# Mutating an antibody Fv against a bacterial peptidase M15A domain

A tryptophan on a strand stood out in a binding site otherwise made of helices and loops, where small alanines mixed with charged side chains. The site belonged to the target, a bacterial peptidase M15A C-terminal domain-containing protein. All structures and binding effects here came from computational prediction, so they are plausible estimates rather than measurements.

Target sequence: MGDLSPHFSRSEFVCKHCGMGAPVDRRLVDVLERIRAITGKPLVIVSGSRCIPHNRAVGGVPNSRHVAGQAADIAAERATGAQARAAGATGVGLKGPWAVHVDVRRTSPATWRY

Starting Fv: VH: QVQLQESGPGLVKPSETLSLTCTVSGFSISDGLWHWVRQAPGKGLEWLGVIFHNGFTIYNTPFTSRLTISVDTSKNQFSLKLSSVTAADTAVYYCARQDYDFSYHWGQGTLVTVSS VL: EIVLTQSPDFQSVTPKEKVTITCRASQSVYDNLHWYQQKPDQSPKLLIKHASTLESGIPSRFSGSGSGTDFTLTINSLEAEDAATYYCQQNLLTTITFGQGTKLEIK

In silico complex, binder last:
């Protein structure tokens, strides 16, 4: 039992540089829970919230949804892009068939490849 | 102990709507994923769709125009409506709970026959 | 759509023998392949999840193997109670599909 949801805790999303970062958007947590339910596989959060210095250091864009707590990068081989979109992710970044970035953007839904 | 029980009419006329309810006991409907699956006589299993407690649904593609799955949290029930039925929709209909450890609890199934 | 093709459709088997059932996917499902048992007039029962993980309460004579497109369910020493129809199921895509089934009968 996590402190954000049954399978996710805030500690999984904190900025790896400063240990804090923006609060995680509840919509993102809901999407991640649905992805986990659909696939039957635990998700591994590779990158959650980012403070501004860390976002710059990893080459993120200034308005990155990671800075706003609205995005997570997840390990490959857990969920397909189609599964992430079906779970309600509106931004999906792919590596091969795998969703490796999910976000809850309120703009037009987008899917891209790395 | 989780128990799921399907209920509804066993006979439905062609072109009408097939309507079933699954009553859940032993777990809150807020705790799990709620599936409908059917099996035509002598045939294999066919997945219809799944609903989360908050109403988020995913339907099998061939059924997206005819199928509605809904949840009533106050009654601890979820339901299926399949419109414009034909003889091809005759089947045993199962409801099932999936947990987060990818384990399932199935109802006993209920036969629905579509016939004039 | 991912089509799952099982082999054989039917097999008459002798108790205590080793039985294998295969499932072939029309495209890679990686390890997203699960096995179910259905006895006459009963609901399906999950045996194996994610290709090779035995479900709690299932006898150890059942095992699963494979990845990608080719999968096998093995019953190492068949019991009379194992007479049933067996289905593979994939959940790689949101559209879940099942194989056509393999019926085992006791000689």
């Amino acid at each position: 039992m996590g402190d954000l949801s049954p399978h996710f805790s805030r500690s999984e999303f904190v900025c790896k540089h400063c240990g804090m970062g923006a609060p995680v958007d509840r919509r993102l947590v809901d999407v991640l829970e649905r992805i986990r339910a659909i696939t039957g596989k635990p998700l591994v959060i590779v990158s959650g919230s980012r403070c501004i210095p860390h976002n710059r250091a990893v080459g993120g864009v200034p308005n990155s949804r990671h800075v706003a707590g609205q995005a997570a990068d997840i390990a490959a081989e857990r969920a397909t892009g189609a599964q992430a979109r079906a779970a309600g992710a509106t931004g999906v970044g792919l590596k091969g068939p795998w969703a490796v970035h999910v976000d809850v953007r309120r703009t037009s839904p987008a899917t891209w490849r790395y | 102990q989780v128990q799921l029980q399907e209920s509804g009419p066993g006979l439905v006329k062609p072109s009408e709507t097939l309507s079933l309810t699954c009553t859940v006991s032993g777990f809150s409907i807020s705790d799990g994923l709620w599936h409908w699956v059917r099996q035509a006589p002598g045939k294999g299993l066919e997945w219809l769709g799944v609903i989360f407690h908050n109403g988020f649904t995913i339907y099998n593609t061939p059924f997206t125009s005819r199928l509605t799955i809904s949840v009533d949290t106050s009654k601890n029930q979820f339901s299926l409506k399949l419109s414009s039925v034909t003889a091809a929709d005759t089947a045993v209909y199962y409801c099932a709970r999936q947990d987060y450890d990818f384990s399932y609890h199935w109802g006993q199934g209920t036969l629905v026959t579509v016939s004039s | 759509e991912i089509v799952l093709t099982q082999s054989p459709d039917f097999q008459s088997v002798t108790p205590k023998e080793k039985v294998t059932i295969t499932c072939r996917a029309s495209q890679s499902v990686y390890d997203n392949l699960h096995w179910y048992q259905q006895k006459p007039d009963q609901s399906p029962k999950l045996l194996i999840k994610h290709a090779s993980t035995l479900e709690s309460g299932i006898p150890s004579r059942f095992s699963g193997s494979g990845s990608g497109t080719d999968f096998t369910l093995t019953i190492n020493s068949l019991e009379a109670e194992d007479a049933a129809t067996y289905y593979c199921q994939q959940n790689l895509l949101t559209t879940i599909t099942f194989g056509q089934g393999t019926k085992l009968e006791i000689k």

Residues are numbered sequentially along each chain, not by an antibody scheme. Binder residues are called heavy or light. Each mutant was made from, and compared with, the parent sequence, meaning the best design up to that point.

In the starting model, the heavy chain lay mainly against the target helix carrying Arg34, Arg36, Ala37 and Ile38, and reached across to target Ala86 and Ala87. The light chain met the region around target Lys41, Gln83 and Trp98.

## 1. Light Asn32 to Phe

Predicted affinity rose when light Asn32 was changed to Phe. The asparagine, in CDR-L1, had only grazed target Lys41, whereas the phenylalanine settled against target Thr39, Lys41, Gln83 and Trp98. The ring probably filled an underused space, where the tryptophan and the hydrocarbon stem of the lysine offered nonpolar surface. This mutant became the parent sequence.

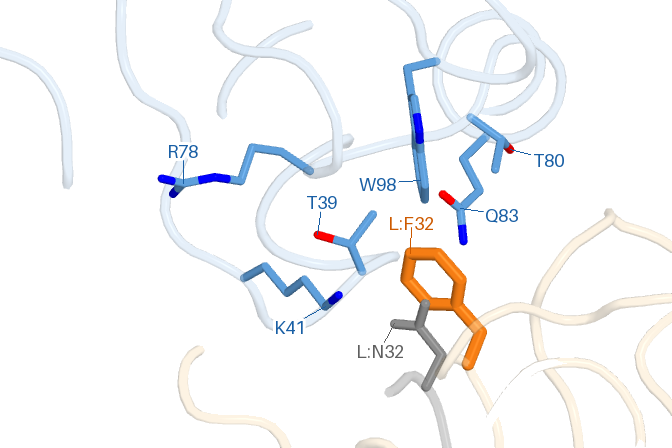
Light Asn32 to Phe, with the old side chain in gray, the new one in orange, and target residues including Thr39, Lys41, Gln83 and Trp98 in blue. In every panel, a dashed line is a polar contact in that particular model; the text goes by what most predictions agree on, which may be fewer bonds.

## 2. Heavy Phe56 to Tyr and heavy Asp101 to Trp

The mutant combining heavy Phe56 to Tyr with heavy Asp101 to Trp ranked worse and was dropped. In CDR-H2, Phe56 had rested on target Arg34, Ala87 and Gly88. Tyrosine lost the glycine contact but hydrogen bonded to the backbone of target Ala86. In CDR-H3, tryptophan lay against target Arg36, which the aspartate had hardly reached. Burying a hydroxyl or removing a negative charge near an arginine could have outweighed the new contacts, but the two effects could not be separated.

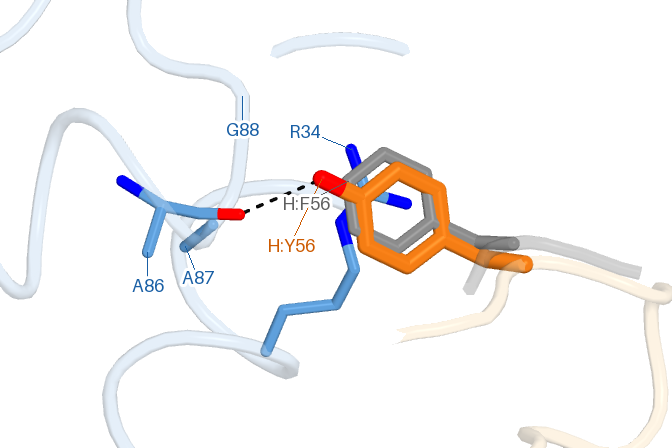
Heavy Phe56 to Tyr beside target Arg34, Ala86, Ala87 and Gly88.

## 3. Heavy Phe56 to Glu and light Tyr30 to Val

Together, heavy Phe56 to Glu and light Tyr30 to Val were predicted to be very harmful, and neither was kept. In the parent sequence, heavy Phe56 covered target Arg34, Ala87 and Gly88, while light Tyr30 in CDR-L1 leaned on target Pro97 and Trp98. The mutant could not be placed reliably on the target, so its contacts were unknown. Loss of aromatic packing at either position may have contributed.

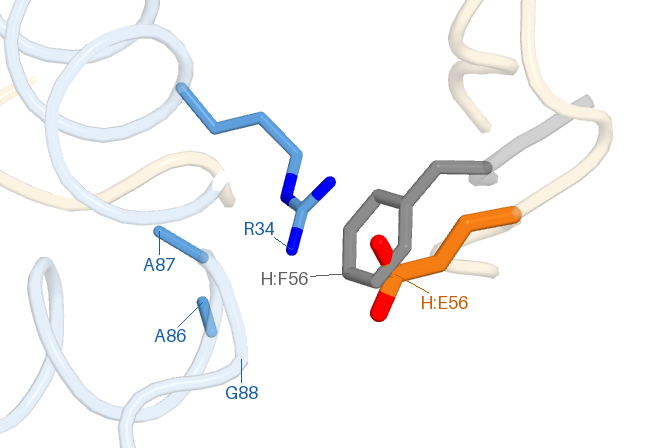
Heavy Phe56 to Glu, laid onto the parent's pose, with target Arg34, Ala86, Ala87 and Gly88.

## 4. Light Leu92 to Val

Light Leu92 to Val was superior by the score and was carried forward. This CDR-L3 leucine had packed against target Thr80, and the shorter valine only brushed target Thr80 and Gln83. A smaller, beta-branched residue may have suited the loop, but the contacts did not explain the gain.

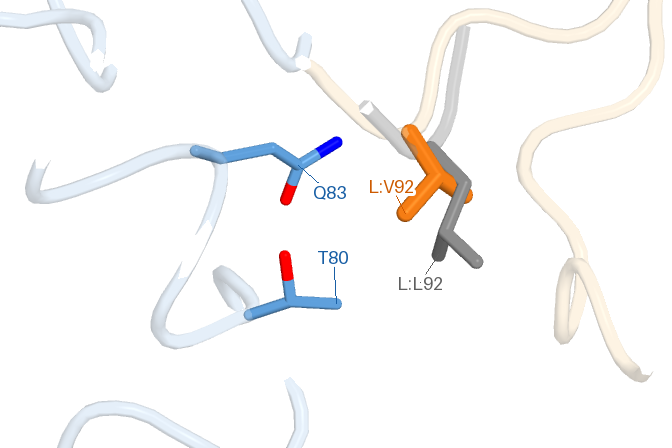
Light Leu92 to Val near target Thr80 and Gln83.

## 5. Light Phe32 to Asn

With the reversion of light Phe32 to Asn, predicted affinity fell. Asparagine formed a hydrogen bond to target Gln83 but gave up the ring's packing against target Thr39, Lys41, Gln83 and Trp98. A polar bond has to compete with water, and here it was apparently worth less than broad surface coverage. The parent sequence kept phenylalanine.

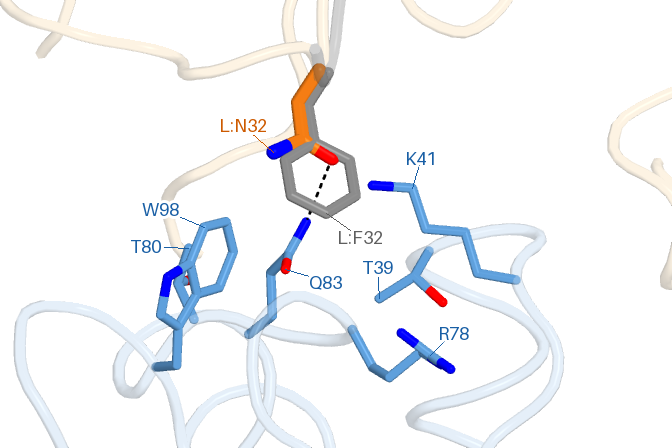
Light Phe32 to Asn among target Thr39, Lys41, Gln83 and Trp98.

## 6. Heavy Phe56 to Val

Heavy Phe56 to Val ranked far worse and was discarded. The phenylalanine had spanned from target Arg34 to target Ala86, Ala87 and Gly88, while valine reached only the arginine. Heavy Phe52 picked up a contact with target Ile38, which did not compensate. Alanine and glycine leave the backbone accessible to a flat ring, and valine was probably too short to use that surface.

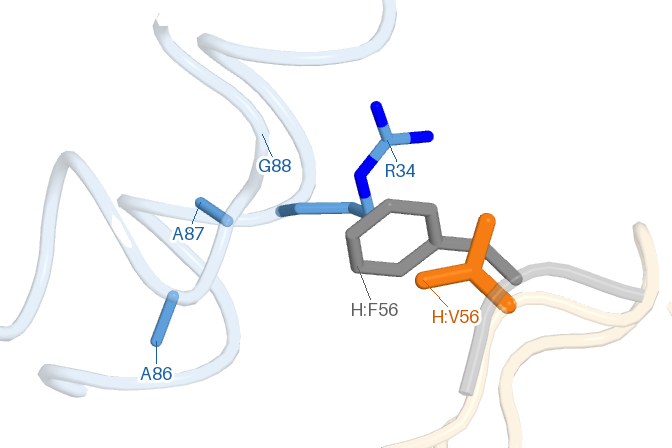
Heavy Phe56 to Val with target Arg34, Ala86, Ala87 and Gly88.

## 7. Heavy Phe56 to Gly

Predicted affinity fell steeply for heavy Phe56 to Gly. Without a side chain, the position retained only a faint contact with target Arg34 and none with target Ala86, Ala87 or Gly88. Glycine may also have loosened the loop, but the similar result with valine pointed to the missing ring as the shared cause. The parent sequence was unchanged.

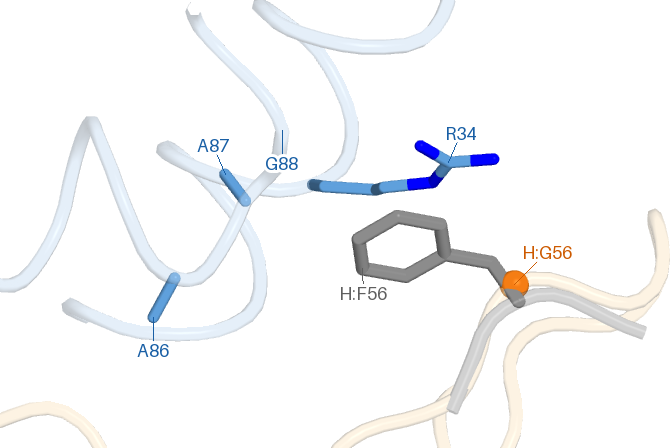
Heavy Phe56 to Gly facing target Arg34, Ala86, Ala87 and Gly88.

## 8. Heavy Gln98 to Ser

Changing heavy Gln98 to Ser gave a mutant that was far inferior by the score, so glutamine stayed. From CDR-H3, it had hydrogen bonded to the backbone of target Ala37. Serine is also polar but much shorter, and might have been unable to bridge that distance. This remained a guess, because the mutant yielded no trustworthy model of the complex.

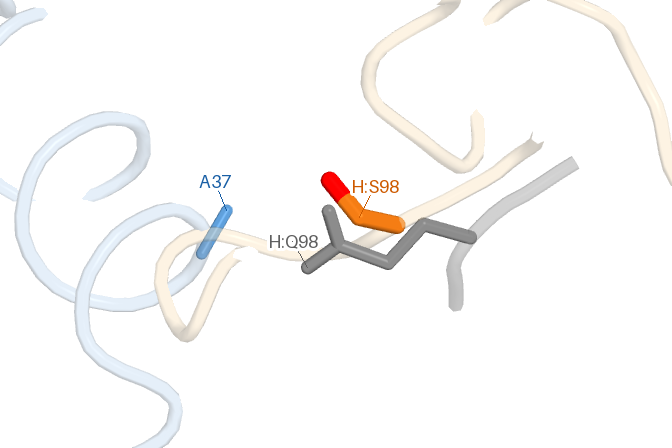
Heavy Gln98 to Ser, superimposed on the parent's pose, beside target Ala37.

## 9. Heavy Asn54 to Asp

The mutation of heavy Asn54 to Asp was predicted to be helpful and entered the parent sequence. The neutral CDR-H2 asparagine had sat just within reach of target Asp30 and Arg34. Aspartate, almost identical in shape, formed a salt bridge with the arginine, although it also brought a negative charge close to target Asp30. The attraction seemingly outweighed the repulsion.

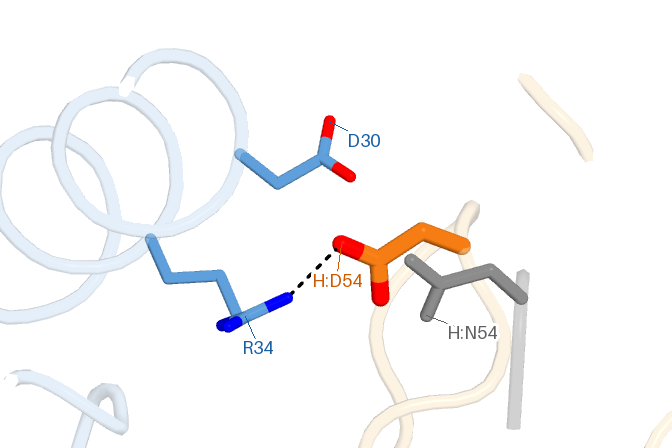
Heavy Asn54 to Asp near target Asp30 and Arg34.

## 10. Heavy Phe102 to Tyr and light Leu93 to Gly

Pairing heavy Phe102 to Tyr with light Leu93 to Gly produced a mutant that ranked better, and both mutations were retained. In CDR-H3, phenylalanine had pressed on target Gly40, while tyrosine only skimmed target Ile38, Thr39 and Gly40. In CDR-L3, leucine had marginal contact with target Ala82, as glycine did with target Ala82 and Gln83. Neighboring light Thr94 gained packing against that alanine. Glycine may have let the loop settle closer, but neither mutation was tested alone, so the credit belonged to the pair.

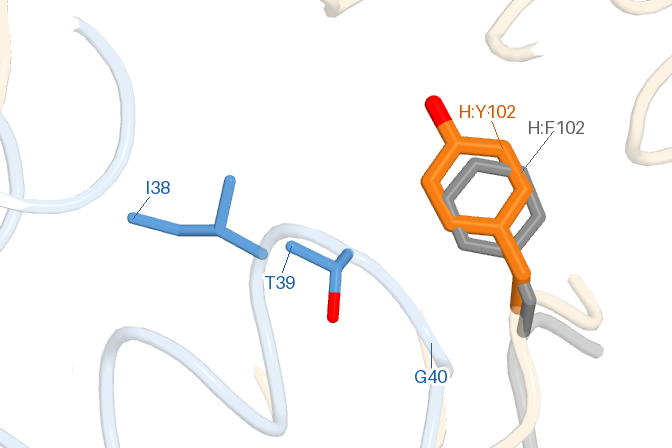
Heavy Phe102 to Tyr alongside target Ile38, Thr39 and Gly40.

## 11. Light Tyr30 to Phe

Light Tyr30 to Phe was predicted to be harmless, ranking about level with the parent sequence. Both rings lay against target Thr80, Pro97 and Trp98. Proline and tryptophan are common packing partners for aromatic side chains, and the hydroxyl appeared to add little. With no clear gain, tyrosine remained.

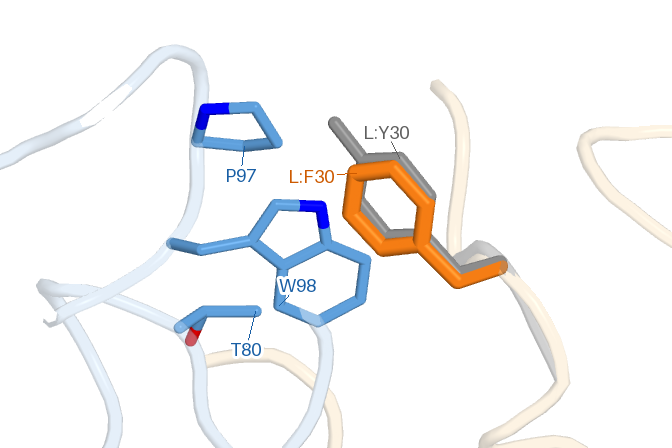
Light Tyr30 to Phe with target Thr80, Pro97 and Trp98.

## 12. Heavy Ile58 to Tyr and heavy Gln98 to Met

Predicted affinity fell sharply when heavy Ile58 to Tyr was combined with heavy Gln98 to Met, and the pair was rejected. In CDR-H2, tyrosine touched target Ala86 as isoleucine had, but light Thr94 lost its contact with that alanine. Methionine, lacking glutamine's amide, replaced the hydrogen bond to the backbone of target Ala37 with glancing contacts at target Ala37 and Ile38. Crowding by the ring, the missing bond, or both could have been responsible.

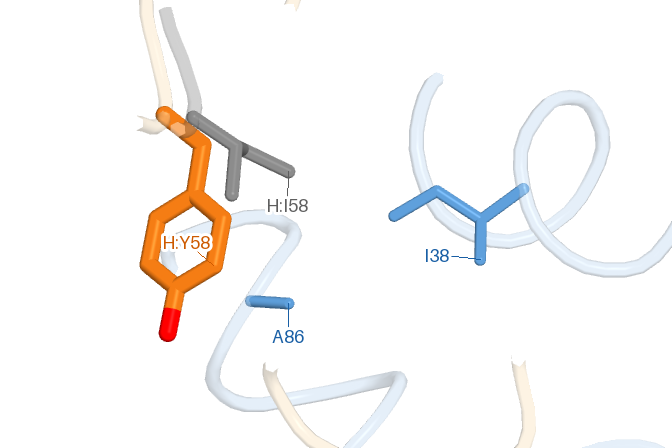
Heavy Ile58 to Tyr near target Ile38 and Ala86.

## 13. Heavy Ile58 to Phe

On its own, heavy Ile58 to Phe was inferior by the score, so isoleucine was kept. Old and new side chains both met target Ala86, yet light Thr94 again lost its hold there. The recurrence suggested that a ring at this position crowded out the light chain without adding useful contact of its own.

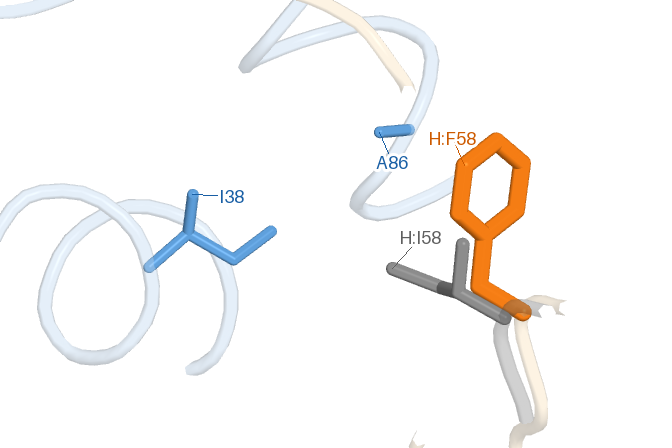
Heavy Ile58 to Phe beside target Ile38 and Ala86.

## 14. Light Asp31 to Ser

Predicted affinity held roughly steady after light Asp31 to Ser. The CDR-L1 aspartate had formed a salt bridge with target Lys41, which serine scarcely reached. That ion pair apparently contributed little, perhaps because water could satisfy both charges about as well. The parent sequence retained aspartate.

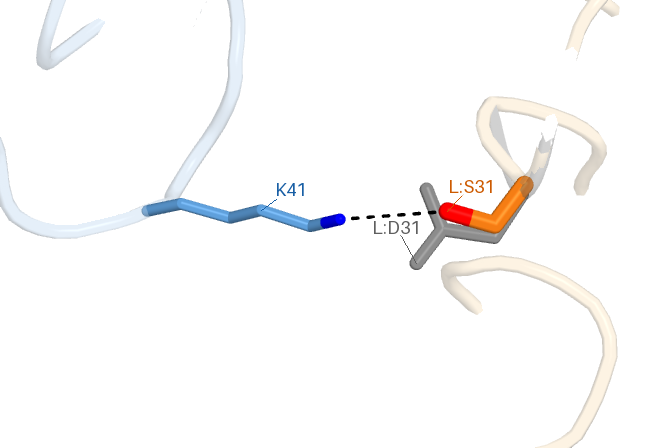
Light Asp31 to Ser next to target Lys41.

## 15. Light Phe32 to Ala

Light Phe32 to Ala ranked worse and was not adopted. Where the ring had covered target Thr39, Lys41, Gln83 and Trp98, alanine made no consistent contact. Light His50 also lost its packing against target Gly40, although light Val92 gained some against target Thr80. As with asparagine, a smaller side chain probably left this space unfilled.

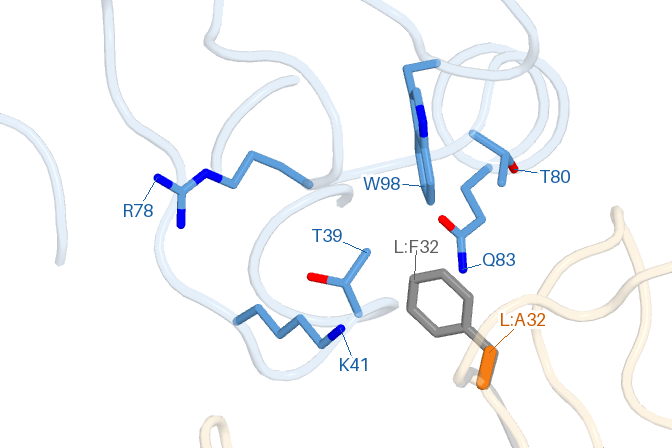
Light Phe32 to Ala amid target Thr39, Lys41, Gln83 and Trp98.

## 16. Heavy Phe52 to Arg

Mutating heavy Phe52 to Arg was predicted to be harmful, and the parent sequence stood. The CDR-H2 ring had lain against target Arg34 and Ile38, whereas the new arginine put a positive charge beside target Arg34. Repulsion and lost packing were the likely costs.

Nearby contacts shifted too. Heavy Phe56 traded target Gly88 for target Ile38, heavy Ile58 left target Ala86, heavy Asp54 was no longer close to target Asp30, and heavy Tyr100 gained packing against target Arg36.

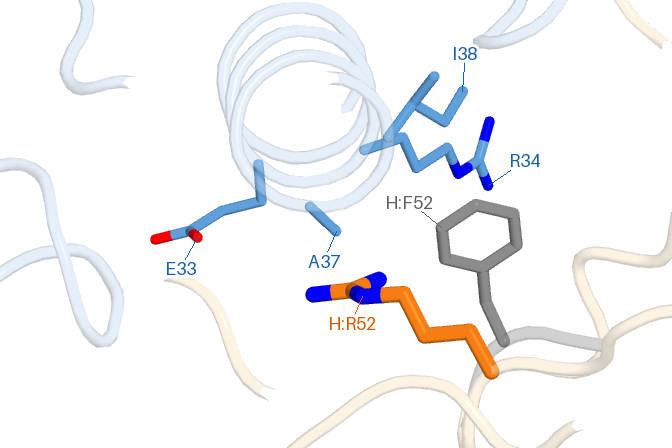
Heavy Phe52 to Arg with target Glu33, Arg34, Ala37 and Ile38.

## 17. Heavy Tyr100 to Ser

Heavy Tyr100 to Ser ranked about the same and was not carried forward. The CDR-H3 tyrosine had rested on target His7 and Ala37 and made a backbone hydrogen bond to target Arg36. Serine kept the bond but not the packing, and light Thr94 lost contact with target Ala82. This ring seemed dispensable, possibly because the useful interaction came from the main chain.

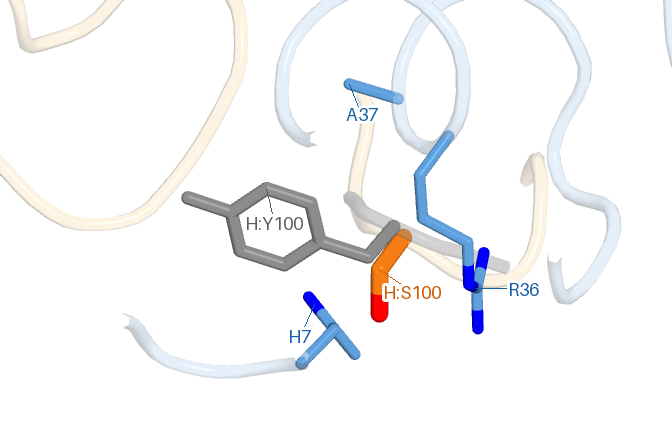
Heavy Tyr100 to Ser near target His7, Arg36 and Ala37.

## The final design

The best design was mutant 10, which ranked far better than the start and had a confidently predicted interface. It carried heavy Asn54 to Asp, heavy Phe102 to Tyr, light Asn32 to Phe, light Leu92 to Val and light Leu93 to Gly.

Final Fv: VH: QVQLQESGPGLVKPSETLSLTCTVSGFSISDGLWHWVRQAPGKGLEWLGVIFHDGFTIYNTPFTSRLTISVDTSKNQFSLKLSSVTAADTAVYYCARQDYDYSYHWGQGTLVTVSS VL: EIVLTQSPDFQSVTPKEKVTITCRASQSVYDFLHWYQQKPDQSPKLLIKHASTLESGIPSRFSGSGSGTDFTLTINSLEAEDAATYYCQQNVGTTITFGQGTKLEIK

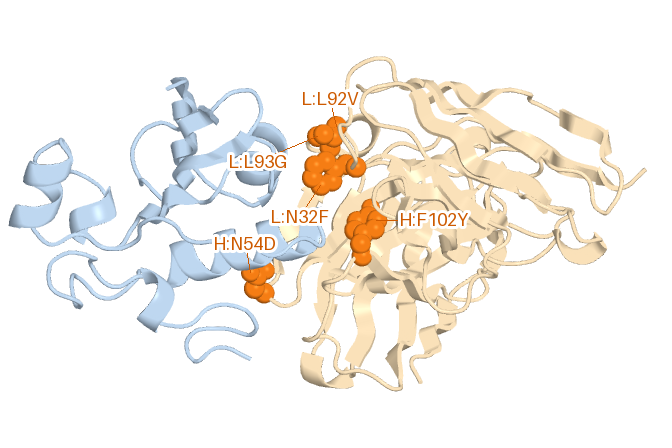
The whole final complex, with the target in pale blue, the binder in pale orange and the side chains that differ from the start as orange spheres.

## What this target wanted from a binder

The predictions favored phenylalanines that bridged separate stretches of the target. Light Phe32 linked target Thr39 and Lys41 with Gln83 and Trp98, and heavy Phe56 linked target Arg34 with Ala86 through Gly88. Around target Arg34, they also preferred a nonpolar ring at heavy position 52 and a negative charge at heavy position 54. Glutamine was favored at heavy position 98, probably because its amide reached the backbone of target Ala37.

Less bulk was preferred elsewhere: isoleucine over a ring at heavy position 58, and valine over leucine at light position 92. Light Gly93 and heavy Tyr102 were supported only as a pair. The hydroxyl of light Tyr30, the charge of light Asp31 and the ring of heavy Tyr100 could each be removed with little predicted effect.

By these predictions, the changes to avoid were small side chains at light position 32 or heavy position 56, serine at heavy position 98, an aromatic at heavy position 58, and a positive charge at heavy position 52, facing target Arg34.